Researcher: The target is the growth inhibitor PemK from Thioalkalivibrio.

Target sequence: MRRGDIVTVAAPGAYGKPRPAVVIQGDSLNQADPSSTIVALMTSAPVDAPLLRLTVPANEETGLRTTSQVQVNRILTLPVAKVGQTIGRLNDRQMVELNRLLAVVIGLT

Starting minibinder: MKIKIEAIIEIEDPNGGSYFVIINFTDEDGDEILELMIVPKKDAKNDDEVLQVVLEEYKEDFPDNPAFQKAKKIELVETDDGPEGKLVSN

Predicted starting complex, target first:
Amino acid sequence: MRRGDIVTVAAPGAYGKPRPAVVIQGDSLNQADPSSTIVALMTSAPVDAPLLRLTVPANEETGLRTTSQVQVNRILTLPVAKVGQTIGRLNDRQMVELNRLLAVVIGLT
Amino acid sequence: MKIKIEAIIEIEDPNGGSYFVIINFTDEDGDEILELMIVPKKDAKNDDEVLQVVLEEYKEDFPDNPAFQKAKKIELVETDDGPEGKLVSN
């Protein structure tokens, strides 16, 4: 998997459905055969919060069924075994905006 | 399933500041999921309001989980391993 991939993640317990998430872990770590990965959760319940959310369309490139948002303020570290399938990826413009929003929320700006 | 609140850290920044909430979530298989949830200070004024935001997010994330759905708050409880978040239903 690579940074910017949209993947399904196993929700905890018997009640969970797979959820989409964007891989945000750096590719230097992804290439080092990691035991864990870092993702930002996605949701299809949109909120007008432009500093916390990146809107991502449903299309063949993203693999999403409905327009969704990356919750850049919800950063998960989970075992790679909890990552299901890669369903798509962000494009270059979406990656630039994702990086900008991440820098804002973690205080790098 | 259980939740441990590892830390609630107040962060100053040019955008009004935020709380960084470090959450360790252990599923029934014993697998650990670590979340950094960033809560802007406009959405929460203290630790109790921060934990309420956390609970509301998890209620939306796990609509079929009865422990989250029944919970009214997350309470910090001191243990030998530090503070843990406990779901409280009354």
């Amino acid at each position: 998997m690579r940074r910017g991939d949209i993947v399904t993640v196993a929700a905890p317990g018997a009640y969970g459905k797979p959820r989409p998430a964007v891989v945000i872990q750096g590719d230097s770590l992804n290439q080092a055969d990691p035991s864990s990965t870092i993702v930002a959760l996605m949701t299809s319940a949109p909120v007008d919060a432009p500093l916390l959310r990146l809107t991502v369309p449903a299309n063949e490139e993203t693999g999403l069924r409905t327009t969704s948002q990356v919750q850049v303020n919800r950063i998960l570290t989970l075992p790679v075994a909890k990552v299901g399938q890669t369903i798509g990826r962000l494009n270059d413009r979406q990656m630039v905006e994702l990086n900008r929003l991440l820098a804002v929320v973690i205080g790098l700006t | 399933m259980k939740i441990k609140i590892e830390a609630i850290i107040e962060i100053e920044d040019p955008n009004g500041g935020s709380y960084f909430v470090i959450i360790n979530f252990t599923d029934e298989d014993g697998d650990e999921i670590l979340e950094l949830m960033i809560v802007p200070k406009k959405d929460a004024k203290n630790d109790d309001e921060v934990l309420q935001v956390v609970l509301e997010e998890y209620k939306e994330d796990f609509p079929d989980n009865p422990a989250f759905q029944k919970a009214k708050k997350i309470e910090l409880v001191e243990t030998d391993d530090g503070p843990e978040g406990k779901l409280v239903s009354n």

Modeller: All structures and binding outcomes here are computed, and none has been checked by experiment.

Researcher: How does the binder's Val88Ile variant compare with the starting design?

Modeller: It is predicted to bind about equally well. Neither side chain at this fifth-strand position keeps contact with the target, so the extra carbon has nothing there to grip. The start remains the running best.

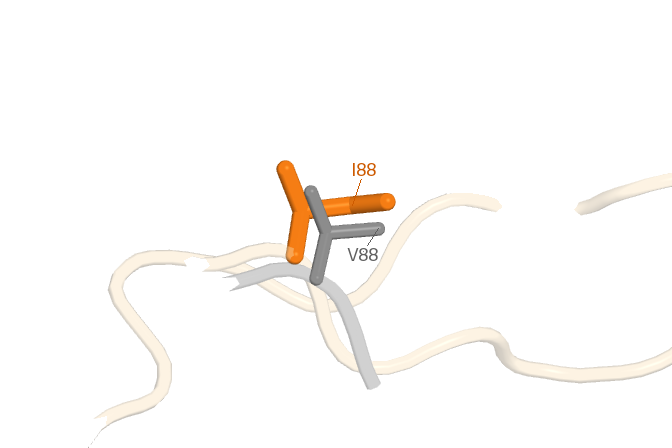
Val88Ile, with no target residue near enough to draw; close-ups show old side chains in gray, new ones in orange and target residues in blue. Dashes in these pictures mark polar contacts in a single prediction; the description keeps to bonds found in a majority of the models.

Researcher: Is Asp27Met with Leu76Val expected to keep, gain or lose binding?

Modeller: It is expected to gain. In the binder's second strand, residue 27 trades a salt bridge with target Lys82 for packing against Pro12, whose nonpolar ring suits methionine. Binder position 76, in the fourth strand, stays off the interface. The new packing may explain the gain, but neither substitution is isolated. Both carry forward.

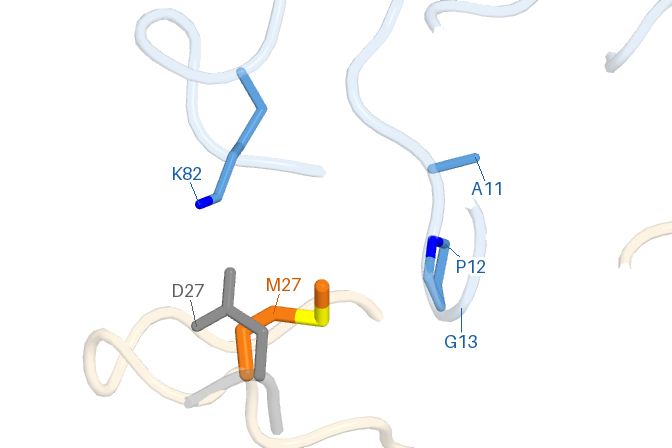
Asp27Met beside target Ala11, Pro12, Gly13 and Lys82.

Researcher: What does Leu34Gly do to binding?

Modeller: Predicted binding holds steady. Residue 34 lies in the binder's third strand, which pairs with a target strand. Its hydrogen bonding to target Thr77 runs backbone to backbone and survives removal of the side chain. The running best keeps leucine.

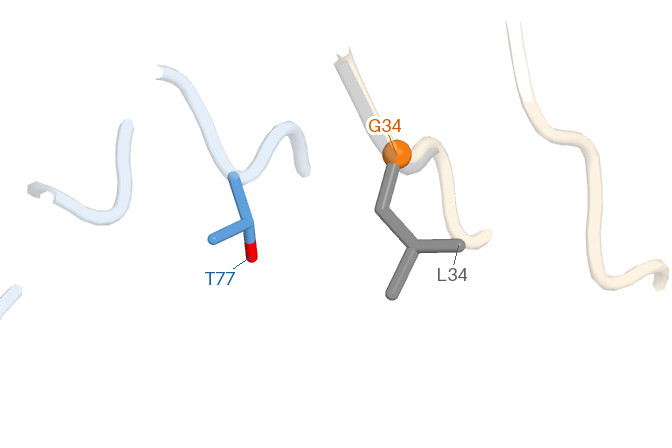
Leu34Gly beside target Thr77.

Researcher: Is Ile74Leu favourable or unfavourable?

Modeller: Favourable in the prediction, and it joins the running best. This fourth-strand binder residue has no lasting target contact in either form. Elsewhere, binder Asp61 gains backbone hydrogen bonding to target Ala14 and binder Glu57 packs against target Arg74, while nearby loop contacts go. Leu34Gly shows the same shifts without improving, so they don't explain the gain.

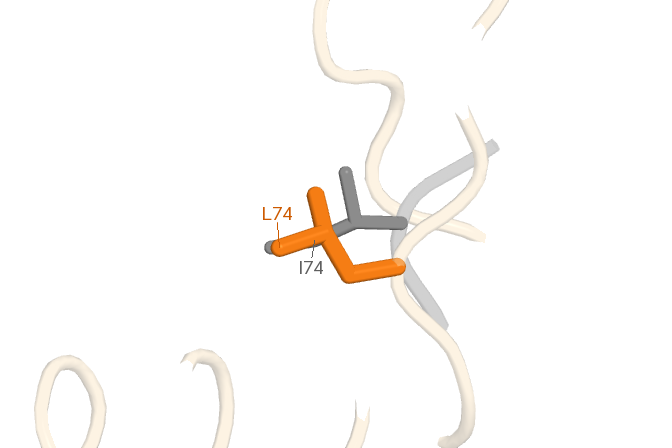
Ile74Leu, with no target residue close enough to show.

Researcher: Which way does affinity move with Thr26Ile?

Modeller: Computed affinity moves down, so threonine stays. Neither residue at this second-strand position engages the target. Binder Asp61 loses its backbone bond to target Ala14, but other contacts form, and the cause is unclear.

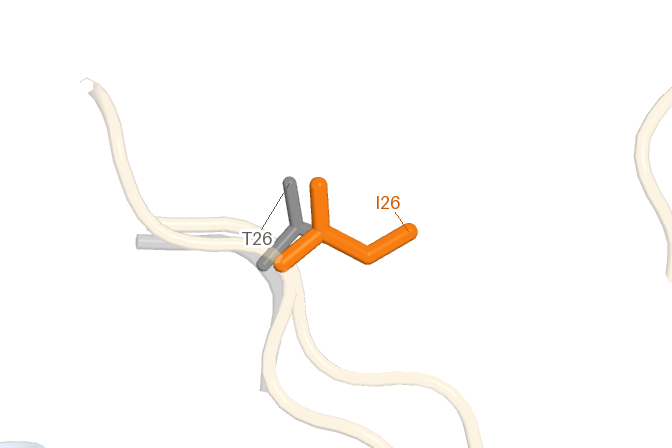
Thr26Ile, with no target residue within drawing range.

Researcher: How does Met27Asp with Leu34Lys compare with the running best?

Modeller: It is predicted to bind more weakly and is set aside. Binder residue 27 leaves target Pro12 and regains its salt bridge to Lys82, while binder Asp29 loses its own to that lysine. Binder Lys34 keeps the backbone pairing with Thr77. This fits a preference for nonpolar packing at 27, though the new lysine could share the blame.

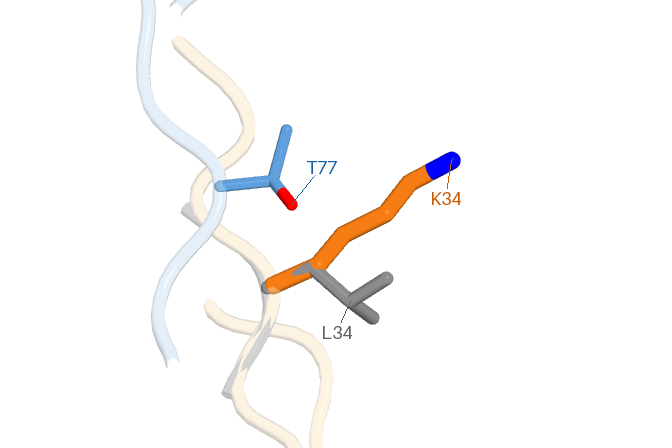
Leu34Lys beside target Thr77.

Researcher: Should Pro63Lys keep, gain or lose binding?

Modeller: A gain is predicted, making this the running best. In the loop after the binder's first helix, proline has no stable target contact, and lysine only grazes target Ala14. Neighbouring binder Asp64, however, now rests against Ala14 and hydrogen bonds to the backbone of target Tyr15. Removing proline's rigid ring may let the loop settle better.

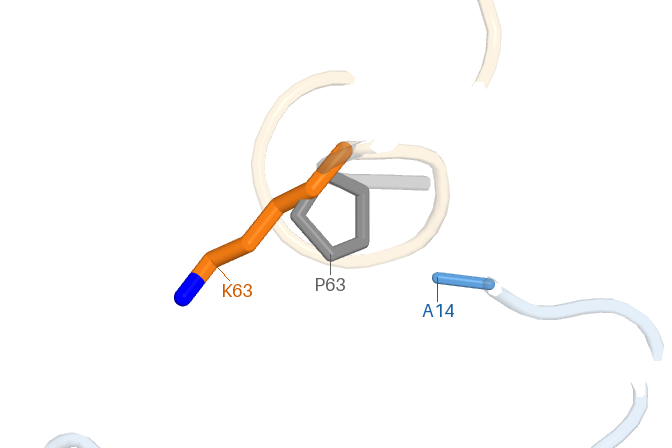
Pro63Lys beside target Ala14.

Researcher: What do Met27Leu and Leu34Trp do together?

Modeller: Nothing notable to predicted binding, so neither is kept. Binder Leu27 covers target Pro12 as methionine does, and Trp34 retains the backbone link to target Thr77. Tolerance of both glycine and tryptophan suggests that size matters little at 34.

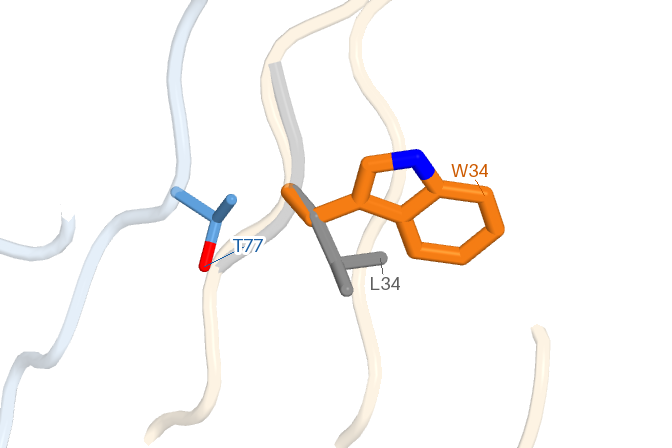
Leu34Trp beside target Thr77.

Researcher: Is Phe25Trp favourable or unfavourable?

Modeller: Neither; it looks neutral in the model, and phenylalanine stays. Both aromatic rings reach from the binder's second strand to target Pro12, a natural partner for a flat ring. Binder Asp64 loses its contacts with target Ala14 and Tyr15 at no clear cost, so those alone may not explain the Pro63Lys gain.

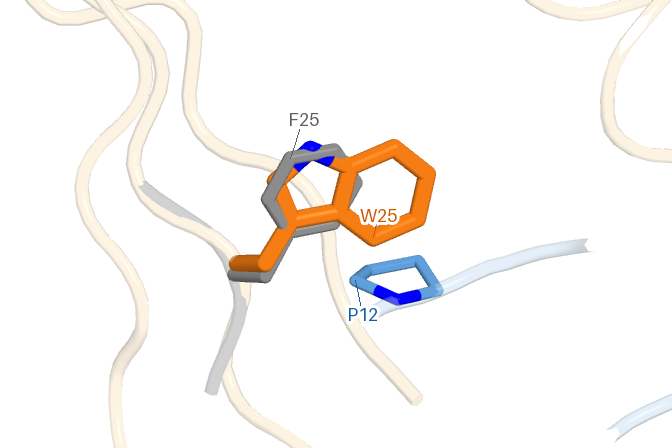
Phe25Trp beside target Pro12.

Researcher: Where does affinity go with Met27Phe and Glu57Gln?

Modeller: Sharply downward in the prediction, with no reliable binding arrangement emerging. In the running best, Glu57 on the binder's first helix hydrogen bonds to target Gln71 and forms a salt bridge with Arg74. Glutamine lacks the charge for that bridge, and a rigid phenylalanine at 27 might fit poorly against target Pro12. Either could be responsible, and both are dropped.

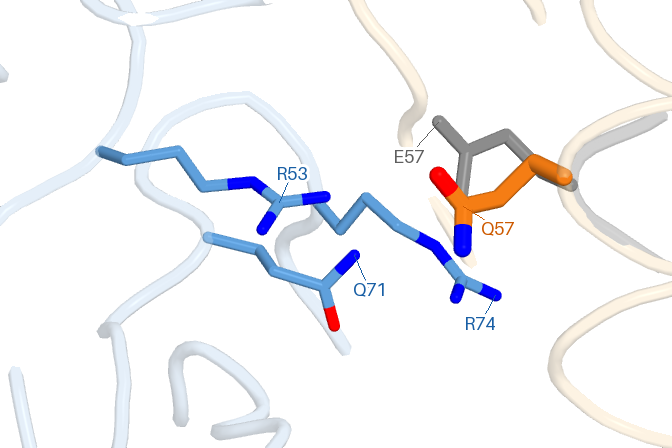
Glu57Gln with target Arg53, Gln71 and Arg74.

Researcher: How does the Phe20Asn, Glu35Asp variant compare?

Modeller: It is predicted to bind far more weakly than the running best, which stands. Phe20, in the binder's second strand, leans on target Ile106, a hydrophobic contact that small, polar asparagine loses. In the third strand, the shorter Asp35 keeps the salt bridge to target Arg74 and still touches target Leu76, but no longer packs along the arginine. This variant cannot separate those costs.

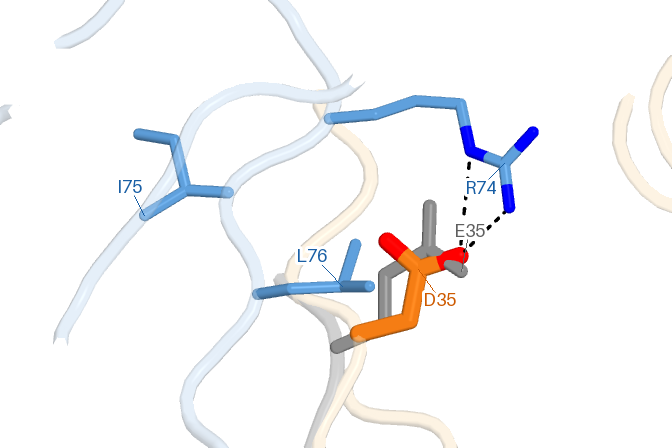
Glu35Asp with target Arg74, Ile75 and Leu76.

Researcher: Is Asp61Met likely to keep, gain or lose binding?

Modeller: A large loss is predicted, and the binder can no longer be placed with confidence. Asp61, on its first helix, forms salt bridges with target Arg19 and Arg74, besides its backbone bond to Ala14. Uncharged methionine probably leaves those arginines poorly compensated. Aspartate stays.

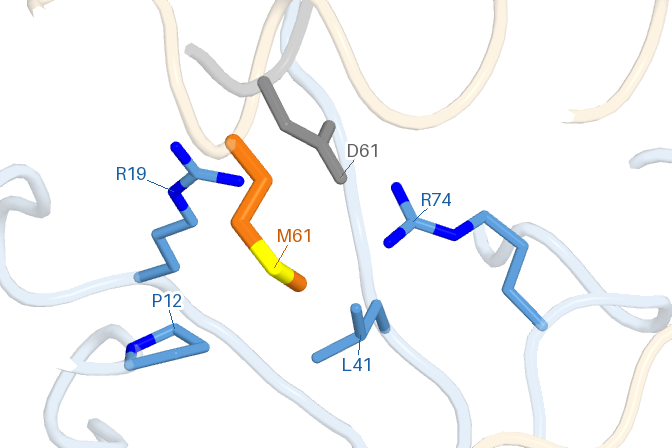
Asp61Met among target Pro12, Arg19, Leu41 and Arg74.

Researcher: What do Phe25Ala and Asp61Lys do?

Modeller: They greatly weaken predicted binding and leave the complex uncertain, so neither is adopted. Alanine removes the binder's ring from target Pro12, and lysine brings positive charge to where aspartate meets target Arg19 and Arg74. Given Asp61Met, the change at 61 could suffice, so the cost of Phe25Ala is unknown.

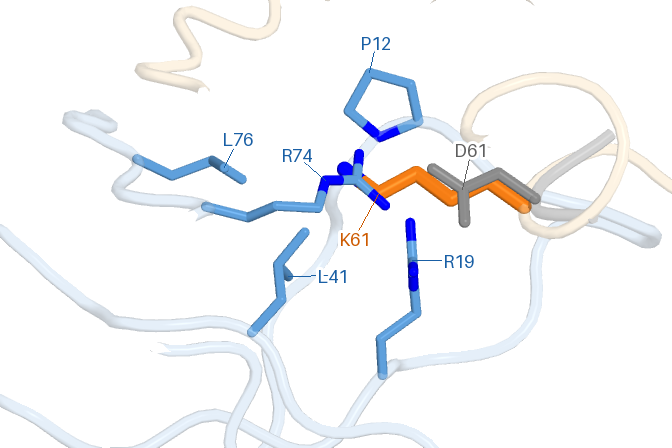
Asp61Lys, laid onto the earlier design's pose, with target Pro12, Arg19, Leu41, Arg74 and Leu76.

Researcher: Is Phe20Ala with Phe62Leu favourable or unfavourable?

Modeller: Strongly unfavourable as modelled, and both phenylalanines stay. Binder Ala20 loses touch with target Ile106, and the binder loop at 13–15 lets go of target Gly107 and Thr109. Leu62, in the loop after the binder's first helix, still meets target Gly13 but gives up Pro12. Lost hydrophobic packing is a plausible cause, at either site or both.

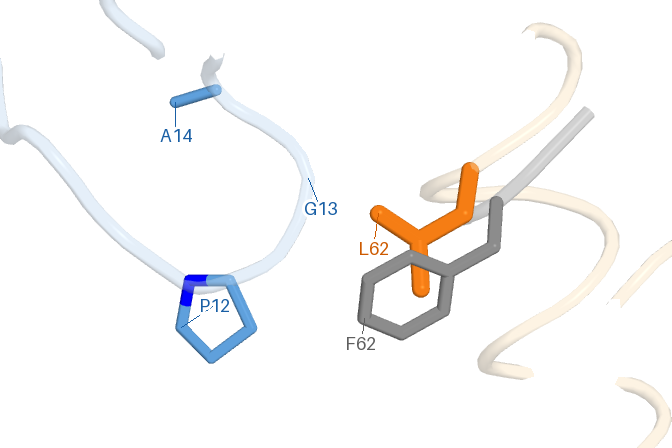
Phe62Leu with target Pro12, Gly13 and Ala14.

Researcher: Which way does Glu35Asp alone move affinity?

Modeller: Downward, by prediction, so glutamate stays. Binder Asp35 again keeps its salt bridge to target Arg74 but loses the packing against it, and binder Glu57 loses its own bridge to that arginine. Length appears to matter as well as charge. The drop is smaller than with Phe20Asn included, suggesting that losing Phe20 adds a cost of its own.

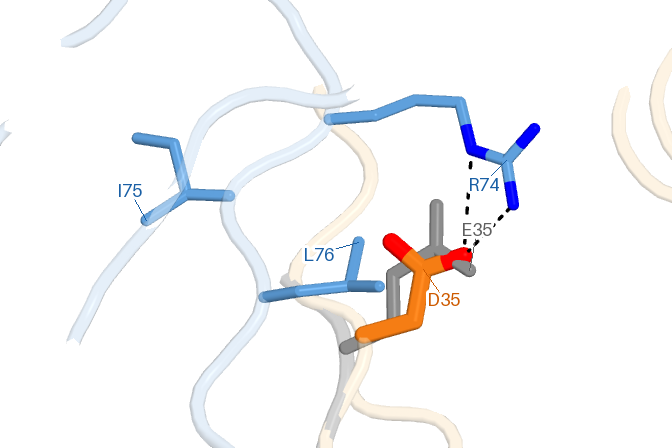
Glu35Asp alongside target Arg74, Ile75 and Leu76.

Researcher: How does Phe25Leu with Glu35Arg compare with the running best?

Modeller: Predicted binding is far weaker, with no trustworthy docked structure, and both are discarded. Arginine at binder position 35 would probably repel target Arg74, which glutamate attracts. Leucine also removes an aromatic partner of target Pro12, though its share cannot be separated.

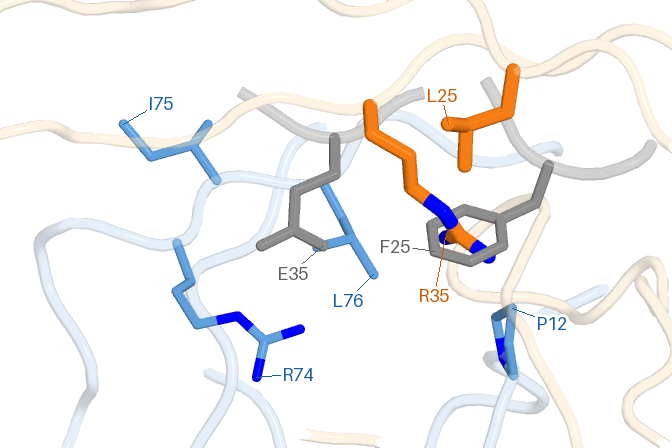
Glu35Arg and Phe25Leu, laid onto the earlier design's pose, with target Pro12, Arg74, Ile75 and Leu76.

Researcher: Is Asp61Thr expected to keep, gain or lose binding?

Modeller: It is expected to lose a great deal, and the model finds no convincing fit. Threonine is small and polar but cannot form aspartate's salt bridges to target Arg19 and Arg74. Methionine, lysine and threonine all lack negative charge, which points to that as the need at binder position 61. The running best is unchanged.

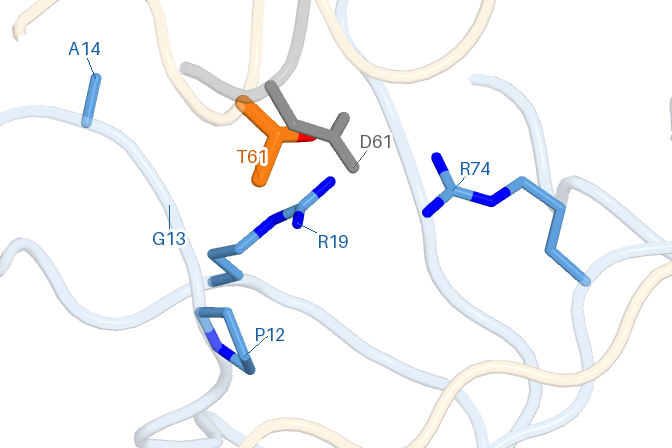
Asp61Thr, laid onto the earlier design's pose, with target Pro12, Gly13, Ala14, Arg19 and Arg74.

Researcher: Which design is best overall?

Modeller: The one carrying Asp27Met, Pro63Lys, Ile74Leu and Leu76Val. It is predicted to bind far better than the start, with a confidently modelled interface.

Final sequence: MKIKIEAIIEIEDPNGGSYFVIINFTMEDGDEILELMIVPKKDAKNDDEVLQVVLEEYKEDFKDNPAFQKAKKLEVVETDDGPEGKLVSN

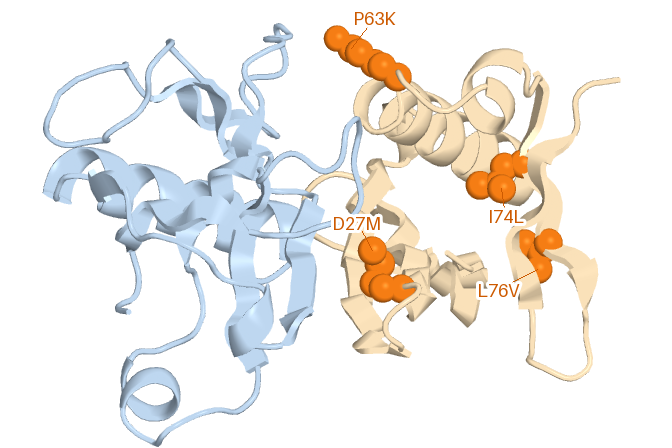
The final complex, with the target pale blue, the binder pale orange and side chains that differ from the start as orange spheres.

Researcher: What does this target want from a binder?

Modeller: The predictions favour a strand whose backbone, at binder residues 34, 36 and 38, pairs with target Thr77, Ile75 and Asn73. Side-chain size at 34 seems unimportant.

They also favour acidic side chains around the target's arginines: aspartate at binder 61 for Arg19 and Arg74, and the longer glutamate at 35 for Arg74. Glu57 is probably worth keeping, though it is never changed alone.

Nonpolar target surfaces appear to want nonpolar cover, with Phe20 on target Ile106, and an aromatic at 25, methionine or leucine at 27 and Phe62 around target Pro12. Much of that evidence comes from paired substitutions. At the margins and beyond, the models prefer lysine to proline at binder 63, leucine at 74 and threonine at 26, for less clear reasons.

The changes to avoid, on these predictions, are neutralising or reversing the charges facing the arginines, shortening Glu35, and stripping the aromatic rings from the hydrophobic contacts.